The target was a DUF2218 domain-containing protein from Actinomycetes.

Target sequence: MTTHKTTLRSHADVSTPRGERWRKQLASHLGRRCEVVHDDDTITLLLAGGACAMTYDDTALHLAATGPDEGALSQVRHVIAVHLERFAADEGLHVVWDRA

Starting antibody Fv, with heavy (H:) and light (L:) chains each numbered sequentially: VH: DVQLQESGPSLVKPSQTLSLTCSVTGDSVTNSKYSWIRKFPGNRLEYMGYVSRTGKIRYNPSLKSRISITRDTSKNQYYLDLNSVTTEDTATYYCANTYRGYWGQGTLVTVSA VL: DIVLTQSPATLSVTPGNSVSLSCRASQSLDLFLHWYQQKSHESPRLLIKYTSMLNSGIPSRFRGRGRGTRFRLSINSVETEDFGMYFCQQSDDFPYTFGGGTKLEIK

Computed backbone of the complex, before any changes:
């Protein structure tokens, strides 16, 4: 019973001194619609058919999106970016995703 | 490829329990939210409930305490039990992963004496 | 529960023409509105997710957009395979709900 499971990944490092605030707001707002998993220093949102893991340091919010296919990964990236850019409009944040 | 397949009886008598199984292949039932949805005659769709990735369960309040959704991770299946059925429960029942657009083929369950 | 009202109930169109289907929500859905097509004896087919994202394998003649409580599905240059039922579905607040549907039929 061996299954092949391809996990697609995409990362974004969002420059901000308020990473903790934006992570908390993302988890609070989106947590009405998805499961939120807390594990050590990471909060992971299980949304849109995939997941987004969030960490931060003093200079950035780090986002790690994953999905089982391109469609799910695109959904995760879209939902996260739309909300973060809306919440952080005063800072003018823009989420730029790369491919790992 | 993810595939979902409903199985169970097509005819159930009033007051009995309707029991359906969804068999999932190509994905683990613990990797996503899996749902039960039904379509009544006349094209009305109702979202009945789900089991989440972590095993949390939510039921549509319209079904009150009549509904039970469970899963068996070793068989990669999840289940629907609907108690005390009436003819108004006649519908096509679907198991689905709606986030990813995967639906079973649907099974018509008729409730009649 | 969030009520989704679809209009028109039936829309007759000649292949090659374009149409727009409406879904109105009883409260703001953020971006959590999706569109399905369902043909007779088939399972629902996901067309548009999160208001405007085209699902994989869906032709680009389908387009979704929305504002506030109002959402639309556009089909440019309707093809014969497009006839059938169309449903909107919200995933903003549980229980998730479906609209009553729009039947797209040949004129």
């Amino acid at each position: 019973m061996t299954t092949h499971k391809t996990t697609l990944r995409s990362h974004a490092d969002v420059s901000t001194p308020r990473g903790e605030r934006w992570r908390k707001q993302l988890a609070s707002h989106l947590g009405r619609r998805c499961e939120v998993v807390h594990d050590d220093d990471t909060i992971t949102l299980l949304l849109a058919g995939g997941a987004c893991a969030m960490t931060y340091d003093d200079t950035a919010l780090h986002l790690a999106a994953t999905g089982p296919d391109e469609g799910a990964l695109s959904q995760v990236r879209h939902v996260i970016a739309v909300h973060l850019e809306r919440f952080a409009a005063d800072e003018g944040l823009h989420v730029v995703w790369d491919r790992a | 490829d993810v595939q979902l397949q409903e199985s169970g009886p097509s005819l159930v008598k009033p007051s009995q329990t309707l029991s359906l199984t969804c068999s999932v292949t190509g994905d683990s039932v613990t990797n996503s939210k899996y749902s039960w949805i039904r379509k009544f005659p006349g094209n009305r769709l109702e979202y009945m409930g789900y089991v989440s990735r972590t095993g949390k369960i939510r039921y549509n309040p319209s079904l009150k305490s009549r509904i039970s959704i469970t899963r068996d991770t070793s068989k990669n299946q999840y289940y629907l039990d609907l108690n005390s059925v009436t003819t108004e429960d006649t519908a096509t029942y679907y198991c689905a992963n709606t986030y990813r657009g995967y639906w079973g083929q649907g099974t018509l369950v008729t409730v009649s004496a | 529960d969030i009520v989704l009202t679809q209009s028109p109930a039936t829309l007759s169109v000649t292949p090659g023409n374009s149409v727009s289907l409406s879904c109105r929500a009883s409260q703001s859905l953020d971006l959590f509105l999706h569109w399905y097509q369902q043909k007779s004896h088939e399972s629902p087919r996901l067309l548009i997710k999160y208001t405007s994202m085209l699902n994989s394998g869906i032709p680009s003649r389908f387009r979704g957009r929305g504002r506030g409580t109002r959402f639309r599905l556009s089909i440019n240059s309707v093809e014969t395979e497009d006839f059938g039922m169309y449903f909107c579905q919200q995933s903003d607040d549980f229980p998730y709900t479906f609209g009553g549907g729009t039947k797209l039929e040949i004129k």

Every structure and binding outcome described here was computed rather than measured.

The first candidate carried H:N31E + H:Y102D + L:L31F + L:Y50F. H:N31 and H:Y102 had only grazed target K5 and D69, respectively, while L:L31 had rested on target V82 and H83, and L:Y50 on target A48, Q75 and V79. The set was predicted to hurt binding severely, so the starting design remained the current lead. No reliable pose emerged, and the blame could not be divided among the replacements.

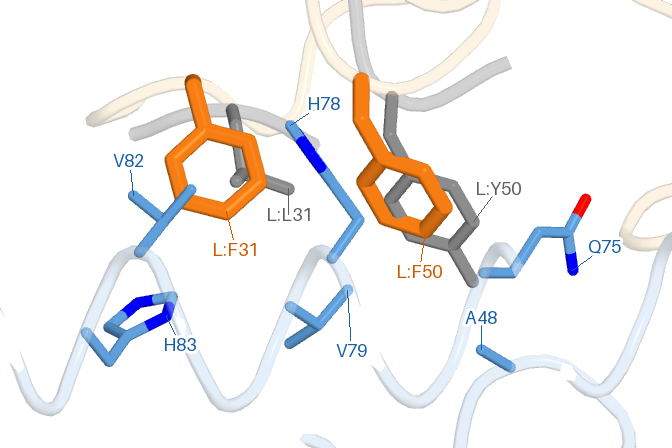
L:L31F + L:Y50F beside target A48, Q75, V79, V82 and H83, with old side chains in gray, new ones in orange and target residues in blue. Dashes in these pictures mark polar contacts in a single prediction; the text counts only contacts that most of the models share.

In H:S52A + H:Y99F + L:F32Y + L:K49R, the original serine and lysine had hydrogen-bonded to target E35 and Q75, respectively. H:Y99 had lain against target A48 and G49, and L:F32 against target R33 and H83. If the binder took on these replacements, its engagement was expected to be greatly impaired. The complex could not be modelled with confidence; removing the hydroxyl that bonded to E35 was one possible cause.

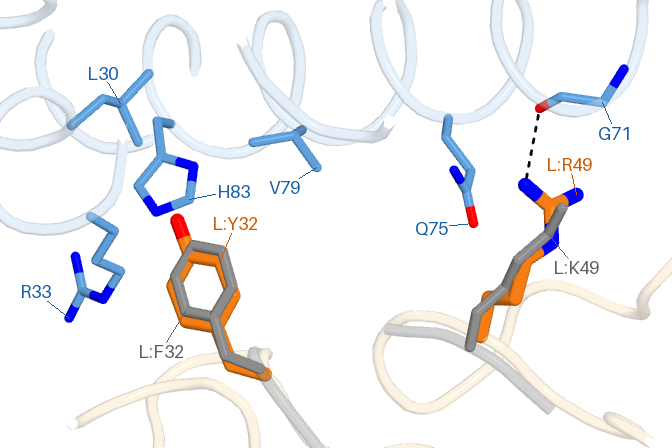
L:F32Y + L:K49R with target L30, R33, Q75 and H83.

H:Y99D changed only the CDR-H3 tyrosine that had covered target A48 and G49. With it in place, the binder far outperformed the starting design in predicted binding and became the current lead. Aspartate kept both contacts and added a hydrogen bond from its backbone to target Q75, although L:D30 lost a salt bridge to target R33. A shorter side chain may have let the loop settle more comfortably against this small-residue turn of the target.

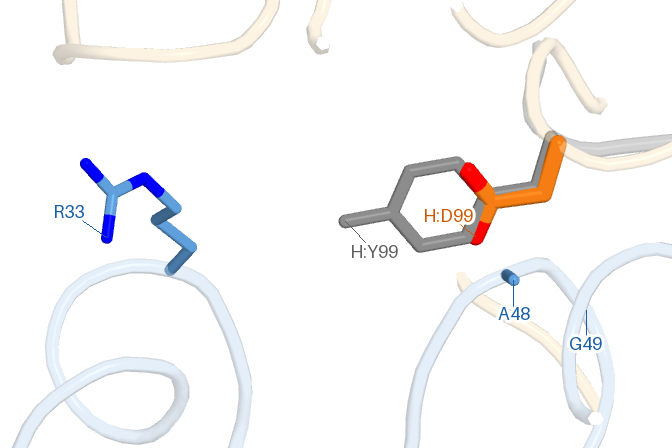
H:Y99D near target R33, A48 and G49.

L:F32D + L:M53P replaced a phenylalanine that now touched target R33, V79 and H83 and a methionine lying along target S74, Q75 and H78. In the models, this variant looked like a much worse binder than the current lead. It had no dependable pose. Either a charge at an aromatic packing site or a proline constraining CDR-L2 could have been responsible.

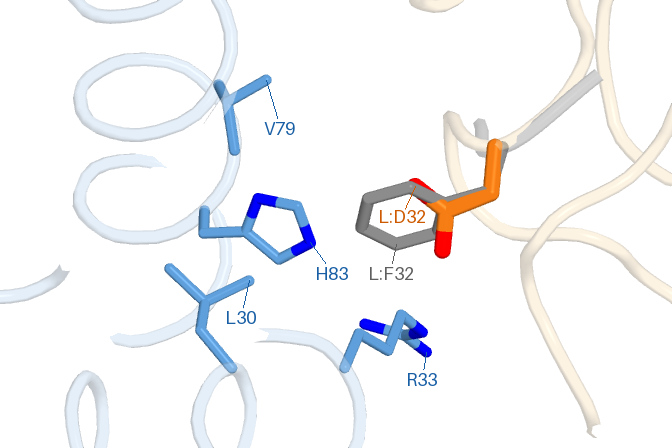
L:F32D among target L30, R33, V79 and H83.

The next candidate was H:T54H + H:D99W. H:T54 had hydrogen-bonded to target E35, and H:D99 had met target A48, G49 and Q75. The variant was one to drop, with far weaker predicted binding. Its placement was uncertain, but tryptophan may have crowded the target loop, and histidine may have failed to reproduce threonine's hydrogen bond.

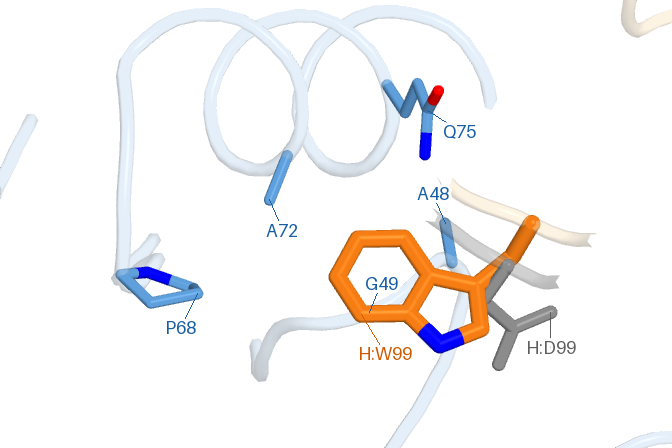
H:D99W with target A48, G49, P68, A72 and Q75.

L:M53L exchanged the methionine on target S74, Q75 and H78 for leucine. Relative to the current lead, it was predicted to be detrimental. Leucine retained Q75 and H78 but no longer reached S74, and L:F32 lost contact with target V79. In this background, the shorter, branched side chain apparently followed the helix less well.

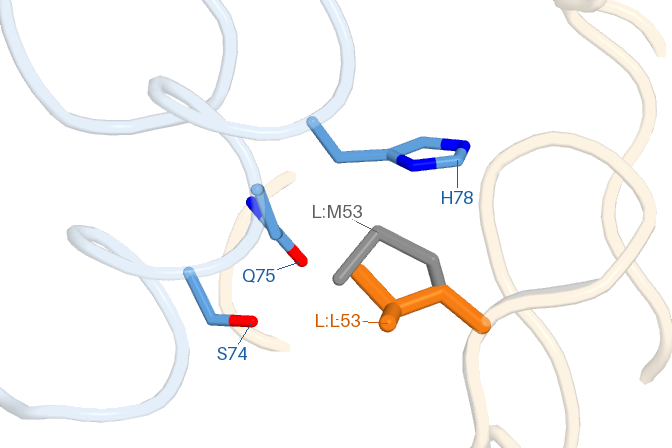
L:M53L beside target S74, Q75 and H78.

H:S52N + H:R53F + L:D30Q + L:Y50V altered both chains. H:S52 had bonded to target E35, H:R53 had touched target L46 and bonded to the G50 backbone, and L:Y50 had covered target A48, Q75 and V79. L:D30 had formed hydrogen bonds with target H29 and H83 and a salt bridge with R86. The combination seemed, by computation, to hurt binding badly. No trustworthy pose was found; losing the carboxylate that faced those histidines and the arginine was a plausible contributor.

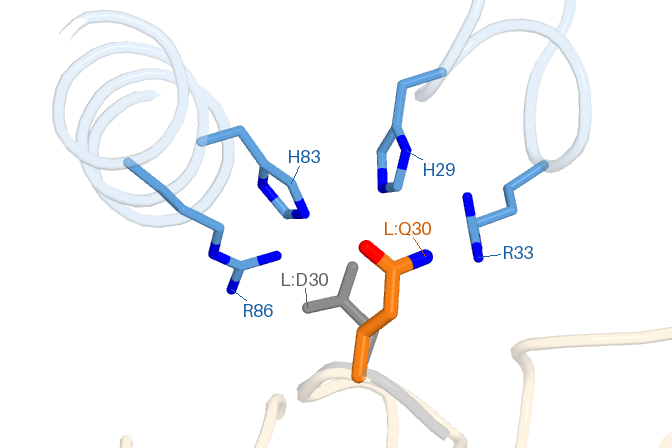
L:D30Q, overlaid on the earlier design's pose, with target H29, R33, H83 and R86.

In H:K56F + L:F32Y, the lysine had merely brushed target E35, whereas the phenylalanine had contacted target R33, V79 and H83. Adopting the pair was expected to impair engagement. H:F56 stayed marginal, and L:Y32 kept only R33. The contacts suggested that the added hydroxyl fitted poorly, though the two replacements were not tested apart.

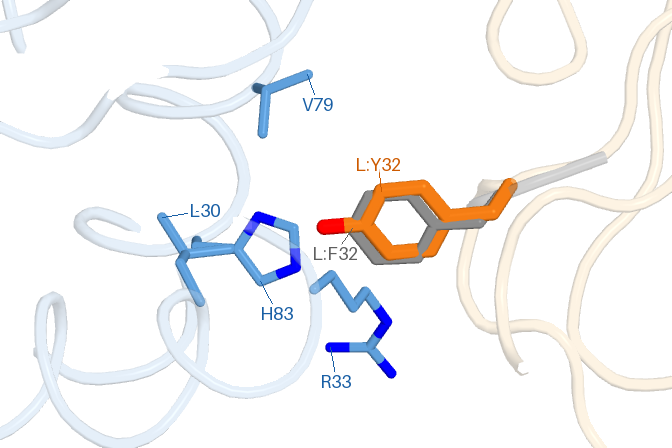
L:F32Y among target L30, R33, V79 and H83.

H:Y102F + L:D30G changed a tyrosine at the edge of target D69 and the aspartate linked to target H29, H83 and R86. With both in place, the binder was predicted to fall far short of the current lead. The pose was unresolved, but glycine could have supplied none of the aspartate's side-chain bonds.

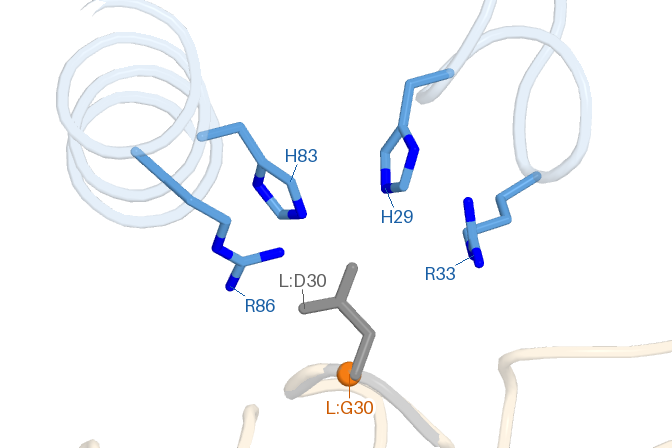
L:D30G, superimposed on the earlier design's pose, with target H29, R33, H83 and R86.

L:T51I + L:M53L combined a change at a threonine with no steady target contact and the earlier replacement of the methionine on target S74, Q75 and H78. This variant looked like a better binder in the predictions and became the current lead. L:L53 again touched only Q75 and H78, and L:F32 again lost target V79, but L:L31 now picked up that valine. Since L:M53L alone had been unfavorable, L:T51I made the difference in this pairing. Isoleucine made no steady contact either, so it probably acted by adjusting the neighboring loops.

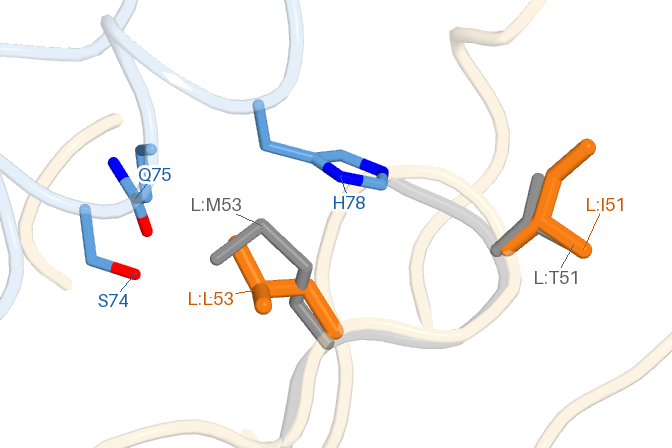
L:T51I + L:M53L with target S74, Q75 and H78.

H:D27I + H:S28G + L:D30K + L:Y50I involved two heavy-chain residues without lasting contacts, the aspartate facing target H29, H83 and R86, and the tyrosine on target A48, Q75 and V79. The candidate was discarded, its computed binding being much worse. No convincing pose formed. Lysine would have brought a positive charge toward R86, a likely liability among several.

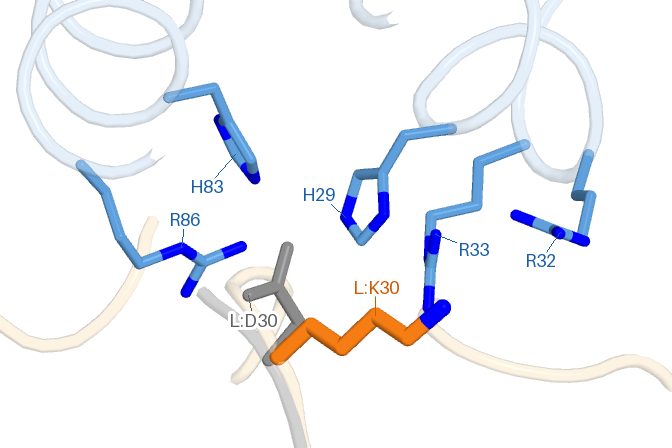
L:D30K, placed on the earlier design's pose, with target H29, R32, R33, H83 and R86.

L:L53Y put an aromatic ring where leucine had touched target Q75 and H78. It was predicted to be detrimental relative to the current lead. Tyrosine kept both contacts and also touched and hydrogen-bonded to target S74, but H:D99 lost its contact with target G49 and its backbone bond to Q75. The larger residue may have bought a local gain by shifting CDR-H3 out of position.

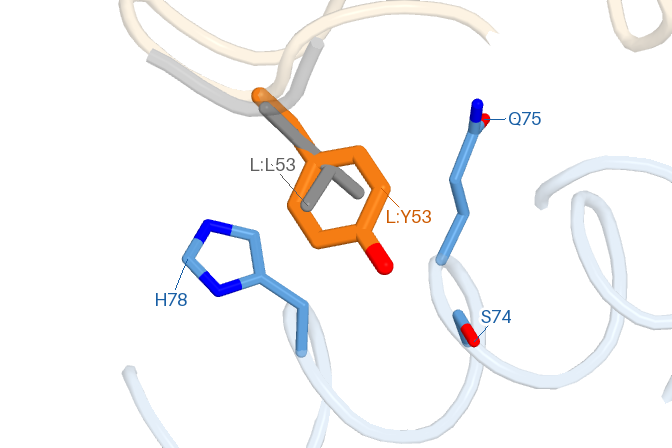
L:L53Y beside target S74, Q75 and H78.

H:S32D replaced a CDR-H1 serine that had made no persistent contact. In the calculations it seemed not to matter for binding, and the current lead was retained. The aspartate only skimmed target G49, whose packing partner switched from H:D99 to H:R100, apparently an even trade.

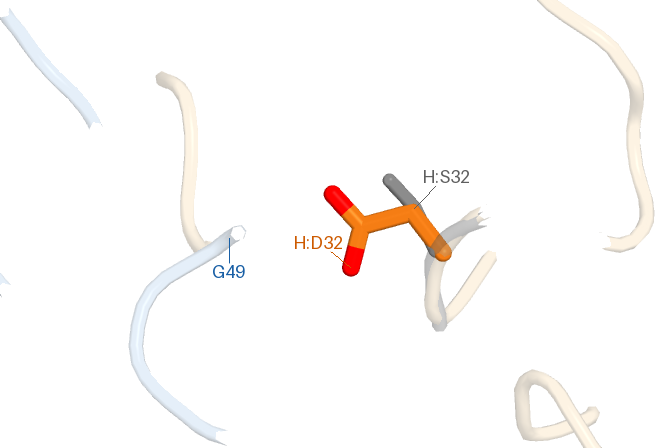
H:S32D near target G49.

In H:T30I + H:S32D + H:Y34W + H:R53P, only the arginine had steadily engaged the target, through L46 and the G50 backbone. Taking on the set was expected to enhance engagement, and this candidate became the current lead. Proline kept L46 without the hydrogen bond. H:I30 grazed target K5, H:D32 grazed target K5 and G49, and H:W34 made no steady contact. H:D99 exchanged packing on G49 for a hydrogen bond to its backbone, while H:R100 settled against G49 at the price of approaching the like-charged K5. The heavy-chain loops may have been seated better overall, but no single replacement could be credited.

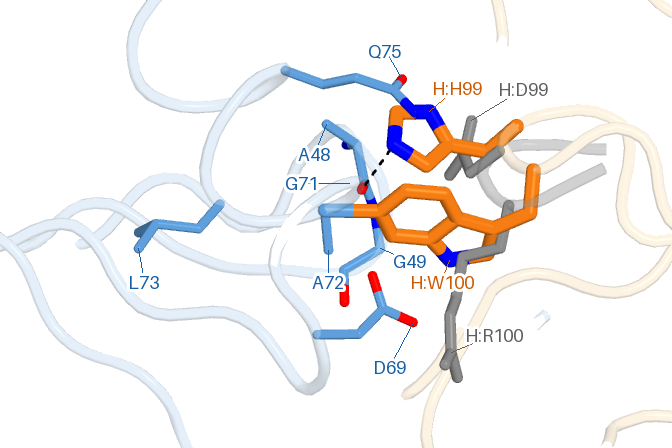
H:R100W + H:D99H with target A48, G49, D69 and Q75.

That comparison followed two other candidates, both made from the preceding lead, before the H:R53P set was adopted. In H:D99H + H:R100W + L:L31V + L:S52Q, H:D99 had met target A48, G49 and Q75, and H:R100 had touched target P68 and paired with D69. L:L31 had covered target V79, V82 and H83, and L:S52 had grazed target H78. With these in place, the binder greatly underperformed that lead in the predictions. No reliable pose emerged, though tryptophan could not have kept the salt bridge.

The other, H:D27N + L:D30N + L:F32V + L:L53Y, changed a heavy-chain aspartate without steady contacts and light-chain residues that had together met target H29, R33, Q75, H78, H83 and R86. It looked like a far worse binder in the models, with an uncertain pose. Losing the charge at L:30 and the ring at L:32 may have compounded the cost already seen for L:L53Y.

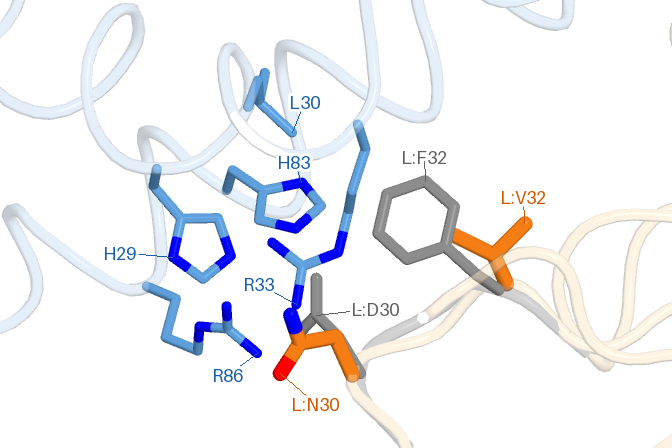
L:D30N + L:F32V, overlaid on the earlier design's pose, with target H29, L30, R33, H83 and R86.



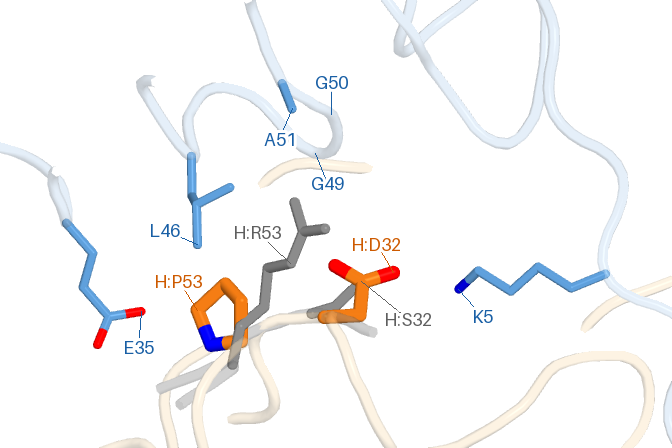
H:R53P + H:S32D with target K5, E35, L46, G49 and G50.

H:S28L + H:S52R was made from the lead containing H:R53P. H:S28 had lightly touched target T3 and K5, and H:S52 had hydrogen-bonded to target E35. The variant was dropped for weaker predicted binding. H:L28 made no steady contact, and although H:R52 formed a salt bridge with E35, H:T54 lost its backbone bond to that glutamate. H:P53 also left target L46, and H:D27 lost a salt bridge to K5. The long arginine may have pushed the surrounding loops away.

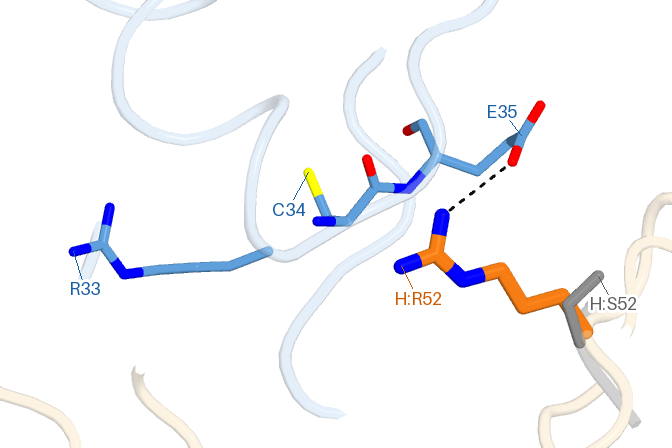
H:S52R beside target R33, C34 and E35.

L:L31G removed the side chain resting on target V79, V82 and H83. It was computed to be detrimental relative to the current lead. Glycine made no lasting contact, and H:D99 lost its bond to the target G49 backbone, although L:Y50 gained target H78. Uncovering the two valines probably accounted for much of the loss.

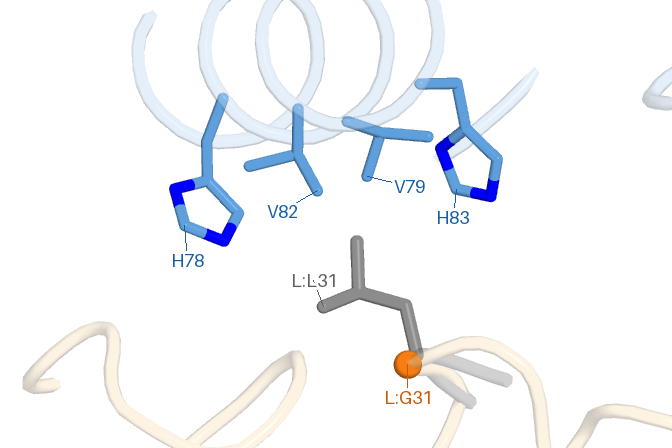
L:L31G with target H78, V79, V82 and H83.

The best design carried H:T30I + H:S32D + H:Y34W + H:R53P + H:Y99D + L:T51I + L:M53L. It had a confidently modelled interface and was predicted to bind far better than the starting design.

Final sequence: VH: DVQLQESGPSLVKPSQTLSLTCSVTGDSVINDKWSWIRKFPGNRLEYMGYVSPTGKIRYNPSLKSRISITRDTSKNQYYLDLNSVTTEDTATYYCANTDRGYWGQGTLVTVSA VL: DIVLTQSPATLSVTPGNSVSLSCRASQSLDLFLHWYQQKSHESPRLLIKYISLLNSGIPSRFRGRGRGTRFRLSINSVETEDFGMYFCQQSDDFPYTFGGGTKLEIK

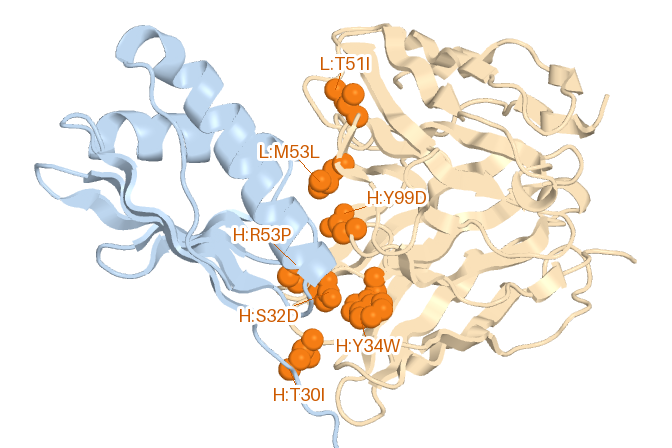
The whole final complex, with the target in pale blue, the binder in pale orange and side chains that differ from the start as orange spheres.

On the light chain, the predictions favored aspartate at L:30 facing target H29, H83 and R86, alongside the unvaried L:D92 paired with target R33. The target's helices were best covered by leucine at L:31, phenylalanine at L:32 and tyrosine at L:50, with leucine at L:53 favored only together with L:I51. On the heavy chain, they favored small hydroxyl residues at H:52 and H:54 for target E35, arginine at H:100 for target D69, and the H:I30, H:D32, H:W34 and H:P53 set as a group. The clearest single preference was aspartate over tyrosine at H:99, beside target A48 and G49; many of the others rested on combined replacements and were less certain. The predictions argued against aromatic bulk at H:99 or L:53, removing the charge at L:30, stripping the side chain from L:31, and adding a local bond at the expense of contacts elsewhere.